Mutations at the interface of a minibinder and Deinococcus PqqD

The site posed a problem of mixed chemistry: acidic side chains, which are costly to strip of water, lay beside nonpolar helix surface and loops with exposed backbone groups. The target was PqqD, the peptide chaperone of pyrroloquinoline quinone biosynthesis, from Deinococcus, and the binder was a 69-residue minibinder.

Target sequence: MTLRLYRGARLRYDRTRDQHVLLRAEEVTELNATAHEILSLCDGRTQAALVDELRSRYPQADPDDLAADVAEFLAEAHASQWVQRDGSGQDGAERAEPEQEGAGQDVTGHDGVGA

Starting binder: SPFERALARFDRIFALYDAGRPEEAYRLWKELVRELRESGHMELLHRAYARSLLRKLKKDFPDIPDDEQ

This is the structural model for those sequences.
Amino acid sequence: MTLRLYRGARLRYDRTRDQHVLLRAEEVTELNATAHEILSLCDGRTQAALVDELRSRYPQADPDDLAADVAEFLAEAHASQWVQRDGSGQDGAERAEPEQEGAGQDVTGHDGVGA
Amino acid sequence: SPFERALARFDRIFALYDAGRPEEAYRLWKELVRELRESGHMELLHRAYARSLLRKLKKDFPDIPDDEQ
């Protein structure tokens, strides 16, 4: 499961308010520093990767507390349509992964279903 | 950013505490709380990093209020 801002949502810095904001559905929402930091890390990474990044930034913090804080925020952000979880952008018909260590191989032979 | 400045302050307070200078660490903690209140960034005290520091300080200063609750 990877994390991205909800479709059409954008982070901006509002210089007049001296404030980070989330722009979504023609609404402007002021963000505190915690919200802005976590939302900035919703760039296609997993939740585990987001927590790992915060652990590297805050090495003195209890890692379980960090993970719980992130989980709580993301649950609220998901409910408010600020963040979407994208771990299966396709239905159950997944294309075979064509990645091999050899460069230059043609990947057409690995699409065995649908196309 | 206010948050990067707060992080640097938290780090200094941790370092003072770990160096056996808890009264100095507590003095800086109080100054930081005052600054965060005045600047409107009290949410930073509810983050795991600040809660971890508060737990350390409470070993030597058990009367510190819990800001996170």
């Amino acid at each position: 499961m990877t994390l991205r801002l909800y479709r059409g949502a954008r982070l901006r810095y509002d210089r007049t308010r001296d404030q980070h904001v989330l722009l979504r559905a023609e609404e402007v929402t002021e963000l505190n520093a915690t919200a802005h930091e976590i939302l900035s890390l919703c760039d296609g990474r997993t939740q585990a990767a987001l927590v790992d990044e915060l652990r590297s930034r805050y090495p003195q913090a209890d890692p379980d507390d960090l993970a719980a804080d992130v989980a709580e925020f993301l649950a609220e952000a998901h409910a408010s349509q600020w963040v979407q979880r994208d771990g299966s952008g396709q239905d159950g018909a997944e294309r075979a992964e064509p990645e091999q260590e050899g460069a230059g191989q043609d990947v057409t032979g690995h699409d065995g279903v649908g196309a | 950013s206010p948050f990067e400045r707060a992080l640097a302050r938290f780090d200094r307070i941790f370092a003072l505490y770990d160096a056996g200078r808890p009264e100095e660490a507590y003095r800086l903690w109080k100054e930081l709380v005052r600054e965060l209140r005045e600047s409107g960034h009290m949410e930073l005290l509810h983050r795991a990093y600040a809660r971890s520091l508060l737990r350390k300080l409470k070993k030597d200063f058990p009367d510190i209020p819990d800001d996170e609750q």

Every structure and outcome here reflects a computed view of the interface, not a laboratory measurement.

In the starting design, which was the first lead, binder helix 1 laid Phe3, Leu7 and Phe14 against the target. Binder Glu43 reached from a loop to the backbone of target Ala33, while helix 3 ran past target Tyr58, Gln60 and Ala61 and the acidic trio Asp62, Asp65 and Asp69. All mutations were in the binder.

1. With isoleucine in place of Phe14, the computed binding was weaker than that of the starting design. The helix 1 phenylalanine had rested against target Gln60, and the variant could not be placed reliably on the target. A flat ring may cover the glutamine better than a shorter, branched side chain.

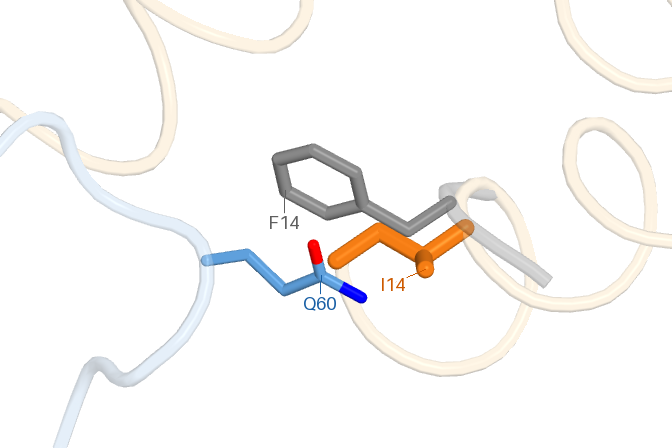
Isoleucine in place of Phe14 near target Gln60, overlaid on the earlier pose, with the old side chain gray, the new one orange and target residues blue. The close-ups each come from a single predicted structure, whose polar contacts are dashed; only those that persist from model to model count as bonds in the text.

2. Predicted affinity with lysine in place of Ser52 turned out lower. The helix 3 serine had touched target Ala61 and hydrogen-bonded to the backbone of Asp62. No dependable binding arrangement emerged, suggesting that, in this background, positive charge near the aspartates did not make up for the small hydroxyl.

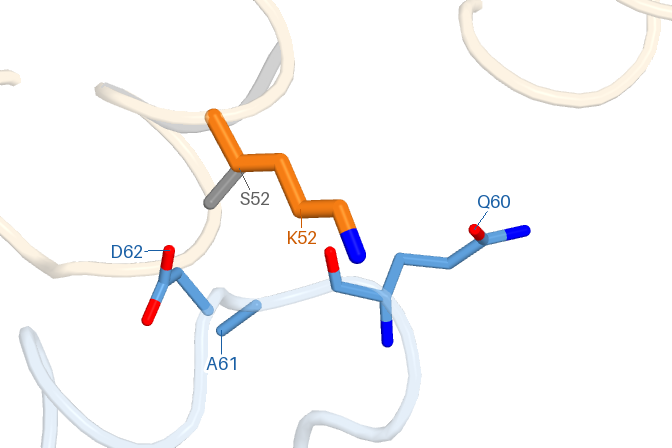
Lysine in place of Ser52, overlaid on the earlier pose beside target Gln60, Ala61 and Asp62.

3. Tryptophan in place of Phe3, serine in place of Ala48 and histidine in place of Tyr49 were together unfavorable for predicted binding. Phe3 had met target Ala33 and Glu37, Ala48 had met Asp65 and Leu66, and Tyr49 had covered Tyr58, Gln60 and Ala61. With three packing positions altered and the resulting complex uncertain, no single mutation could be blamed.

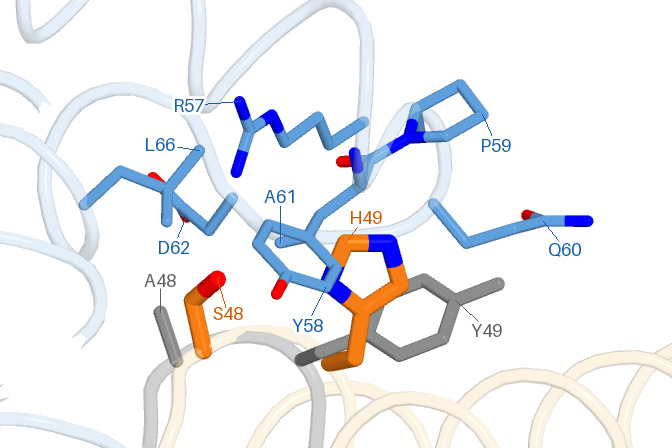
Serine in place of Ala48 and histidine in place of Tyr49, overlaid on the earlier pose near target Tyr58, Gln60, Ala61 and Leu66.

4. The variant with phenylalanine in place of Leu44 and glutamate in place of Tyr49 was predicted to bind less avidly than the current lead. Leu44, early in helix 3, had only grazed target Ala33, whereas Tyr49 had lain along the target's Tyr58 loop. The variant's placement was unresolved; trading that ring for a carboxylate near an acidic surface was one plausible cost.

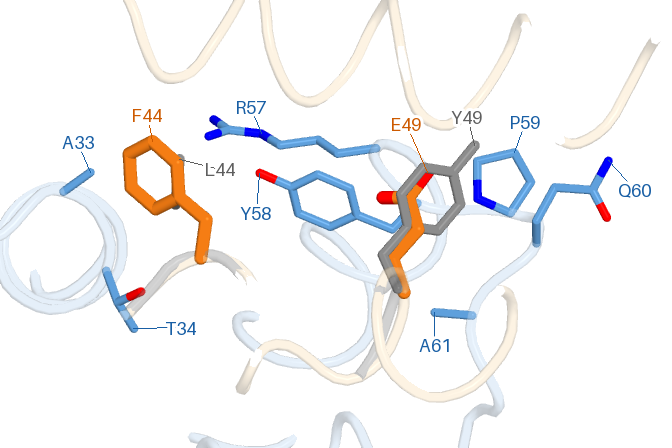
Phenylalanine in place of Leu44 and glutamate in place of Tyr49, overlaid on the earlier pose near target Ala33, Thr34, Tyr58 and Gln60.

5. With threonine in place of Leu44 and leucine in place of Arg51, the modelled interface was far better than the current lead's. Thr44 settled against target Asp69, while Leu51 gave up the arginine's salt bridges to Asp65 and Asp69 and merely brushed Asp65. Binder Glu43 gained packing against target Ala33 and Thr34, as did binder Leu45 against Thr34. Binder Arg47 lost its salt bridge to target Glu37 and hydrogen bond to Tyr58, and binder Ala48 left target Asp65. Closer seating around Thr34 may have outweighed these losses, though neither mutation was tested alone. Both were carried forward.

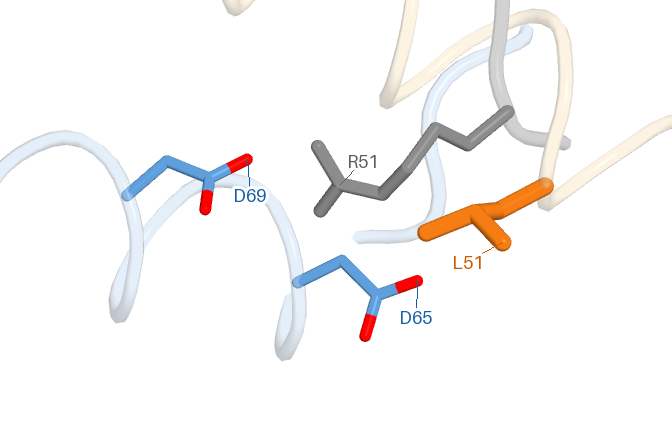
Leucine in place of Arg51, beside target Asp65 and Asp69.

6. Histidine in place of Phe3, leucine in place of Tyr49 and lysine in place of Ser52 gave much weaker computed binding than the new lead. There, Phe3 had touched target Ala33, Tyr49 had covered the Tyr58 loop, and Ser52 had hydrogen-bonded to the backbone of target Gln60 and Asp62. No trustworthy complex was obtained to show which change mattered.

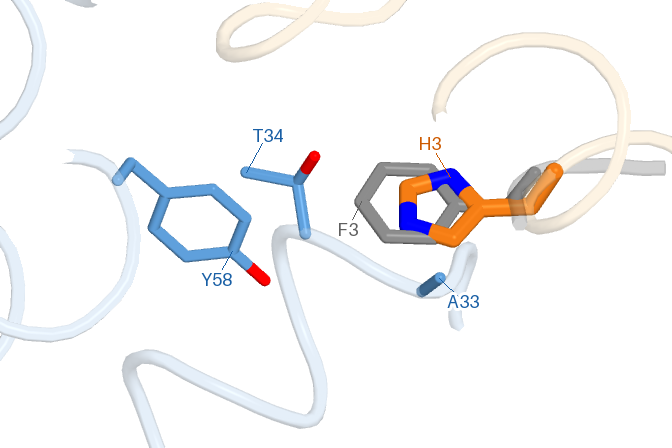
Histidine in place of Phe3, overlaid on the earlier pose near target Ala33, Thr34 and Tyr58.

7. Predicted affinity with leucine in place of Tyr49 alone turned out about unchanged. Leucine kept the contacts with target Gln60 and Ala61 but not Tyr58. Binder Arg47 also lost a salt bridge to target Asp69, and binder Ser52 its hydrogen bond to target Asp62. An aliphatic side chain apparently sufficed here, so it was unlikely to explain variant 6 by itself. The current lead kept tyrosine.

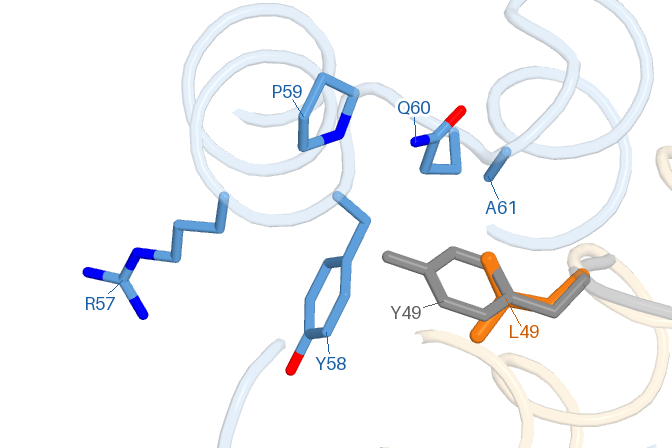
Leucine in place of Tyr49, beside target Tyr58, Gln60 and Ala61.

8. The predicted effect of asparagine in place of Tyr49, glutamine in place of Ser52 and tyrosine in place of Arg55 was strongly unfavorable for binding. Arg55, on helix 3, had leaned on target Asp62 and paired with Asp65. The variant had no clear docking position, perhaps because it removed that charge while disturbing both packing and hydrogen bonding along the target loop.

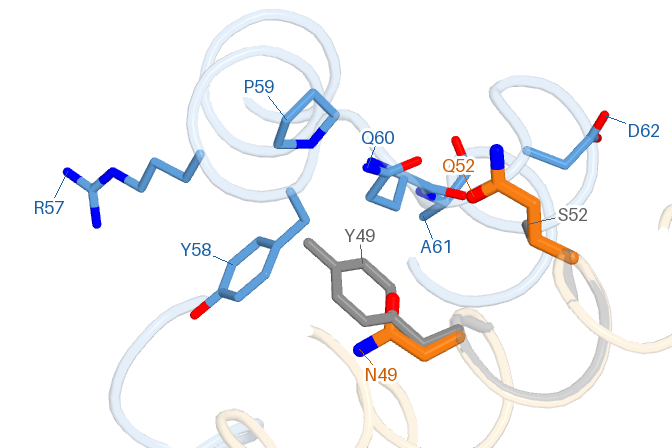
Asparagine in place of Tyr49 and glutamine in place of Ser52, overlaid on the earlier pose along target Arg57 to Asp62.

9. The variant with tryptophan in place of Tyr49 was expected to bind far less avidly than the current lead. Tyrosine's fit against target Tyr58, Gln60 and Ala61 gave way to an uncertain complex. Since leucine had been tolerated, the double ring was probably too bulky or the wrong shape for this loop.

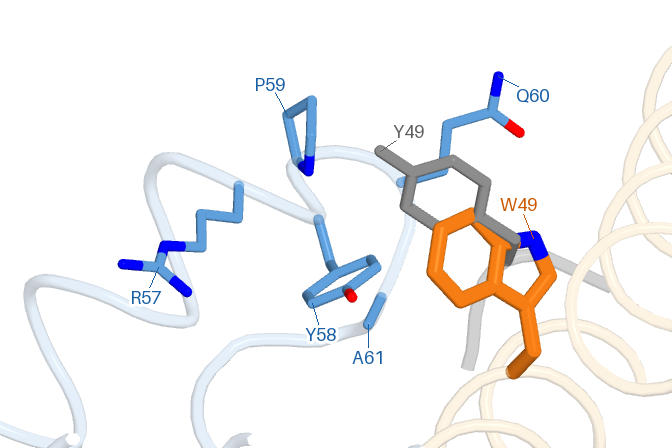
Tryptophan in place of Tyr49, beside target Tyr58, Gln60 and Ala61.

10. With histidine in place of Glu43 and serine in place of Ala48, the modelled interface was far worse. Glu43 had nestled against target Asn32, Ala33 and Thr34, hydrogen-bonding to the backbone of the latter two and to the Thr34 side chain. Ala48 had only skimmed target Ala61 and Asp69. Losing the glutamate seemed the likelier cause, but the mutations came together and the variant could not be positioned with confidence.

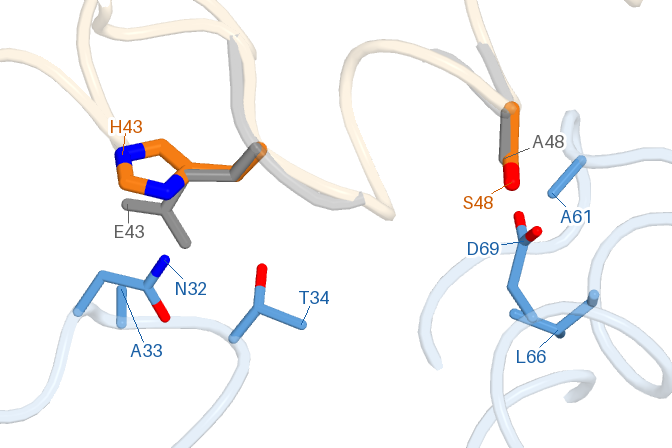
Histidine in place of Glu43 and serine in place of Ala48, overlaid on the earlier pose near target Asn32, Ala33, Thr34, Ala61 and Asp69.

11. Much weaker binding was computed for isoleucine in place of Phe14, aspartate in place of Glu43 and phenylalanine in place of Leu51. No reliable arrangement was found. Aspartate keeps the charge but is one carbon shorter, and may have fallen short of target Ala33 and Thr34. However, Ile14 had already been unfavorable alone, and added bulk near target Asp65 could also have contributed.

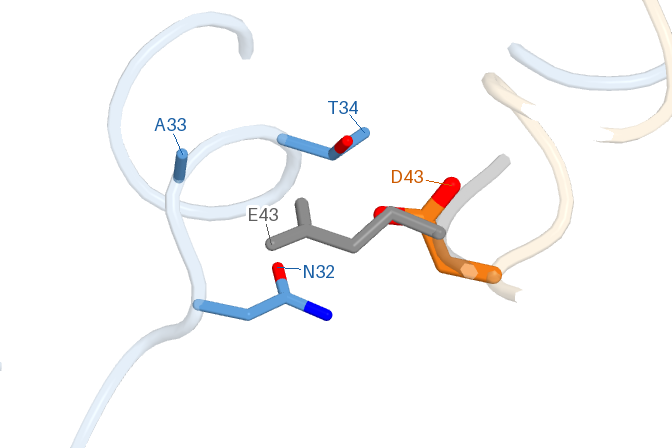
Aspartate in place of Glu43, overlaid on the earlier pose beside target Asn32, Ala33 and Thr34.

12. With lysine in place of Asp11, aspartate in place of Glu43 and isoleucine in place of Leu51, predicted affinity turned out far lower. Asp11, on helix 1, and Leu51 had made only glancing contact with target Gln60 and Asp65, respectively. The complex was again unresolved, adding to the suspicion that glutamate's reach mattered without isolating it.

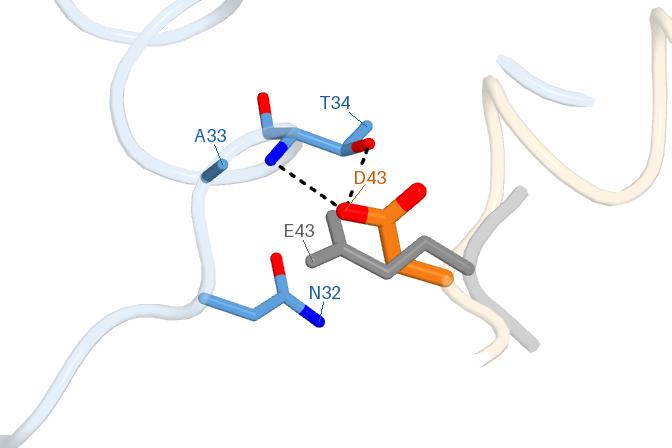
Aspartate in place of Glu43, with target Asn32, Ala33 and Thr34.

13. Asparagine in place of Leu7 was strongly unfavorable for predicted binding. The helix 1 leucine had pressed against target Tyr58, and the variant found no well-defined seat. A polar amide was presumably a poor substitute for hydrocarbon against that ring.

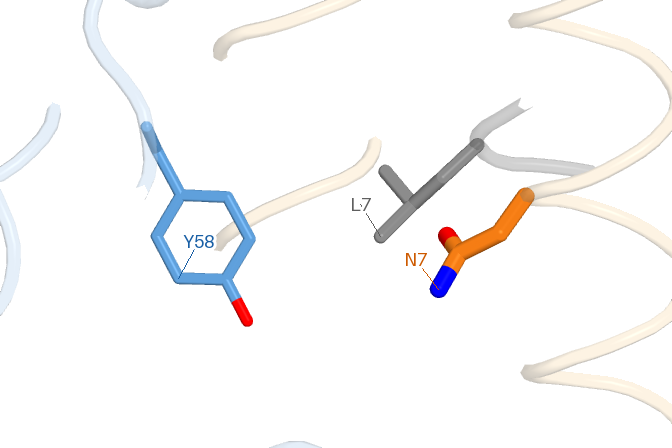
Asparagine in place of Leu7, beside target Tyr58.

14. The variant with alanine in place of Ser52 and glutamate in place of Arg55 was predicted to bind far less avidly. It lacked the hydroxyl that had bonded to the backbone of target Gln60 and Asp62, and it reversed a charge facing Asp62 and Asp65. Repulsion was a reasonable explanation, although the geometry was uncertain and the two effects could not be separated.

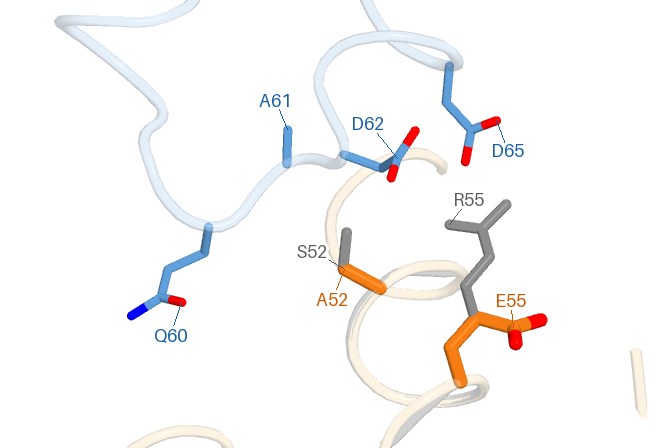
Alanine in place of Ser52 and glutamate in place of Arg55, overlaid on the earlier pose near target Gln60, Asp62 and Asp65.

15. With alanine in place of Leu7, the modelled interface was far worse than the current lead's. No convincing complex replaced the one in which leucine met target Tyr58. Alongside the asparagine result, this suggested that position 7 needed size as well as nonpolar character.

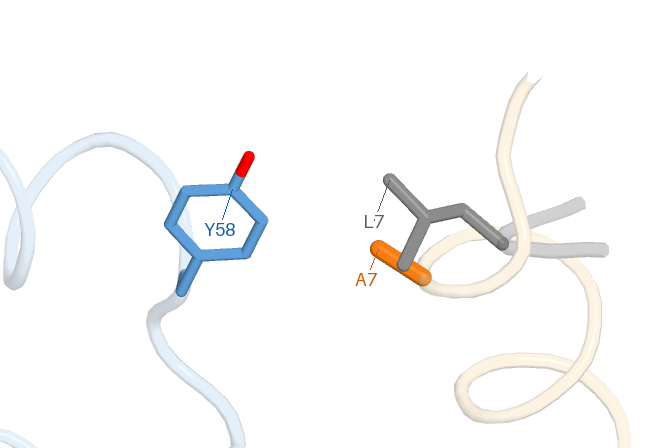
Alanine in place of Leu7, beside target Tyr58.

16. Valine in place of Leu45, arginine in place of Leu51 and lysine in place of Ser52, all on helix 3, gave tighter computed binding. Val45 kept contact with target Tyr58 but not Thr34, and the restored Arg51 formed a salt bridge with target Asp69. Lys52 exchanged the serine's hydrogen bonds for packing against target Asp62, which binder Arg55 relinquished. Binder Phe3 and Ala48 gained packing against target Tyr58 and Ala61, respectively. Extra positive charge may have suited the acidic patch, but Lys52 alone had hurt the starting design, so its effect probably depended on its neighbors. All three were carried forward.

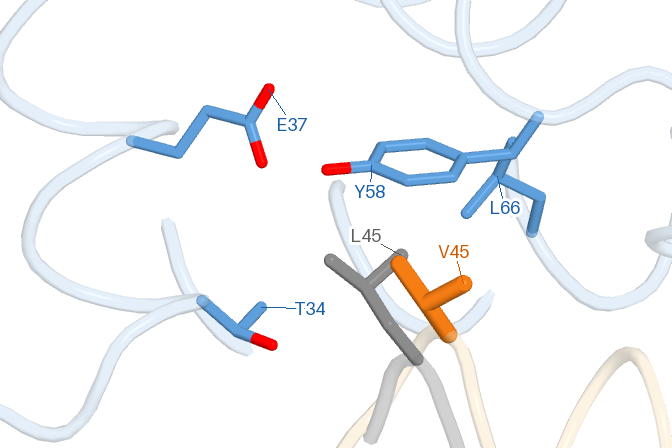
Valine in place of Leu45, among target Thr34, Glu37, Tyr58 and Leu66.

17. Predicted affinity with leucine in place of Phe3 turned out far lower. The ring had lain against target Ala33 and Tyr58, whereas leucine only grazed those residues and Thr34. Binder Glu43 also lost its packing and backbone hydrogen bond with target Ala33, suggesting that the ring both filled space and helped seat the glutamate.

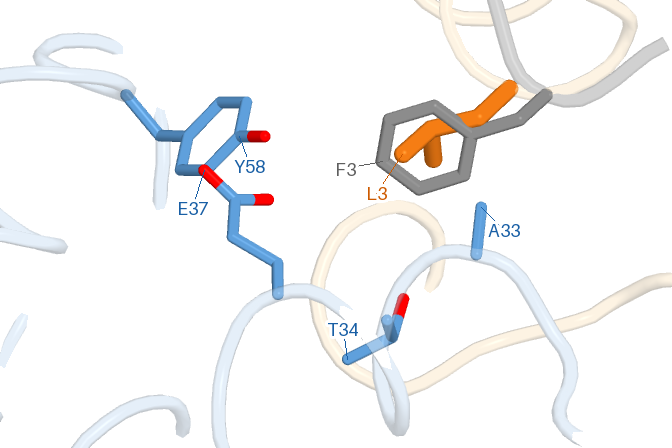
Leucine in place of Phe3, near target Ala33, Thr34, Glu37 and Tyr58.

18. Methionine in place of Thr44 was favorable for predicted binding. It kept threonine's contact with target Asp69 and extended to Thr34, Ile38 and Val70, although binder Lys52 lost its packing against target Asp62. The long, flexible side chain appeared to reach nonpolar surface between the target helices that threonine could not. This variant became the lead.

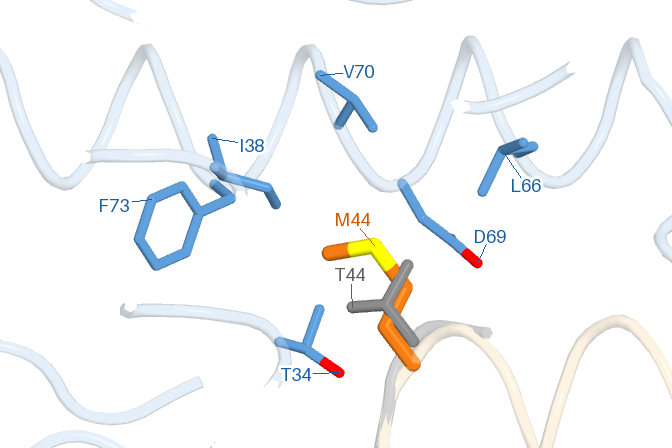
Methionine in place of Thr44, among target Thr34, Ile38, Asp69, Val70 and Phe73.

Variant 18 was the best design overall, with a confidently modelled interface and far better predicted binding than the start. Its net changes were methionine in place of Leu44, valine in place of Leu45 and lysine in place of Ser52.

Final binder: SPFERALARFDRIFALYDAGRPEEAYRLWKELVRELRESGHMEMVHRAYARKLLRKLKKDFPDIPDDEQ

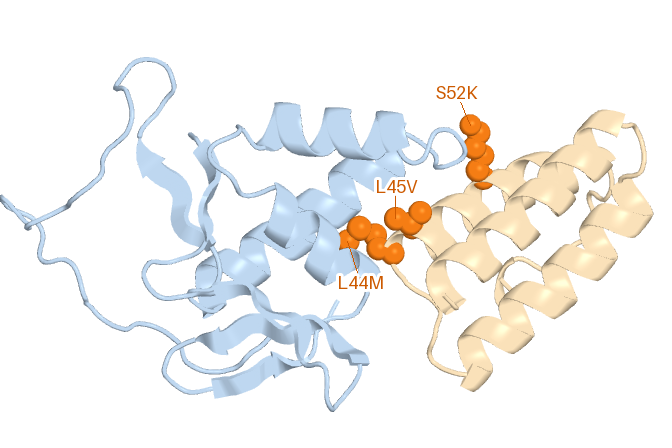
The whole final complex, with the target pale blue, the binder pale orange and side chains that differ from the start as orange spheres.

The predictions favored a binder that surrounded target Tyr58 and its loop with well-fitted nonpolar groups: phenylalanine at position 3, leucine at 7, phenylalanine at 14, an aliphatic residue at 45, and tyrosine or leucine at 49. They favored methionine at 44, reaching target Ile38 and Val70, and glutamate at 43, bonding to target Ala33 and Thr34, though that glutamate was never mutated alone. Binder arginines at 51 and 55 met the target's aspartates in the final model, but Arg51 was dispensable in one improved variant, and the choice of serine or lysine at 52 seemed to depend on context. The predictions argued against smaller side chains at 3, 7 and 14 and against tryptophan at 49. On the weaker evidence of combined mutations, they also discouraged shortening Glu43, placing smaller polar or acidic residues at 49, and putting negative charge at 55.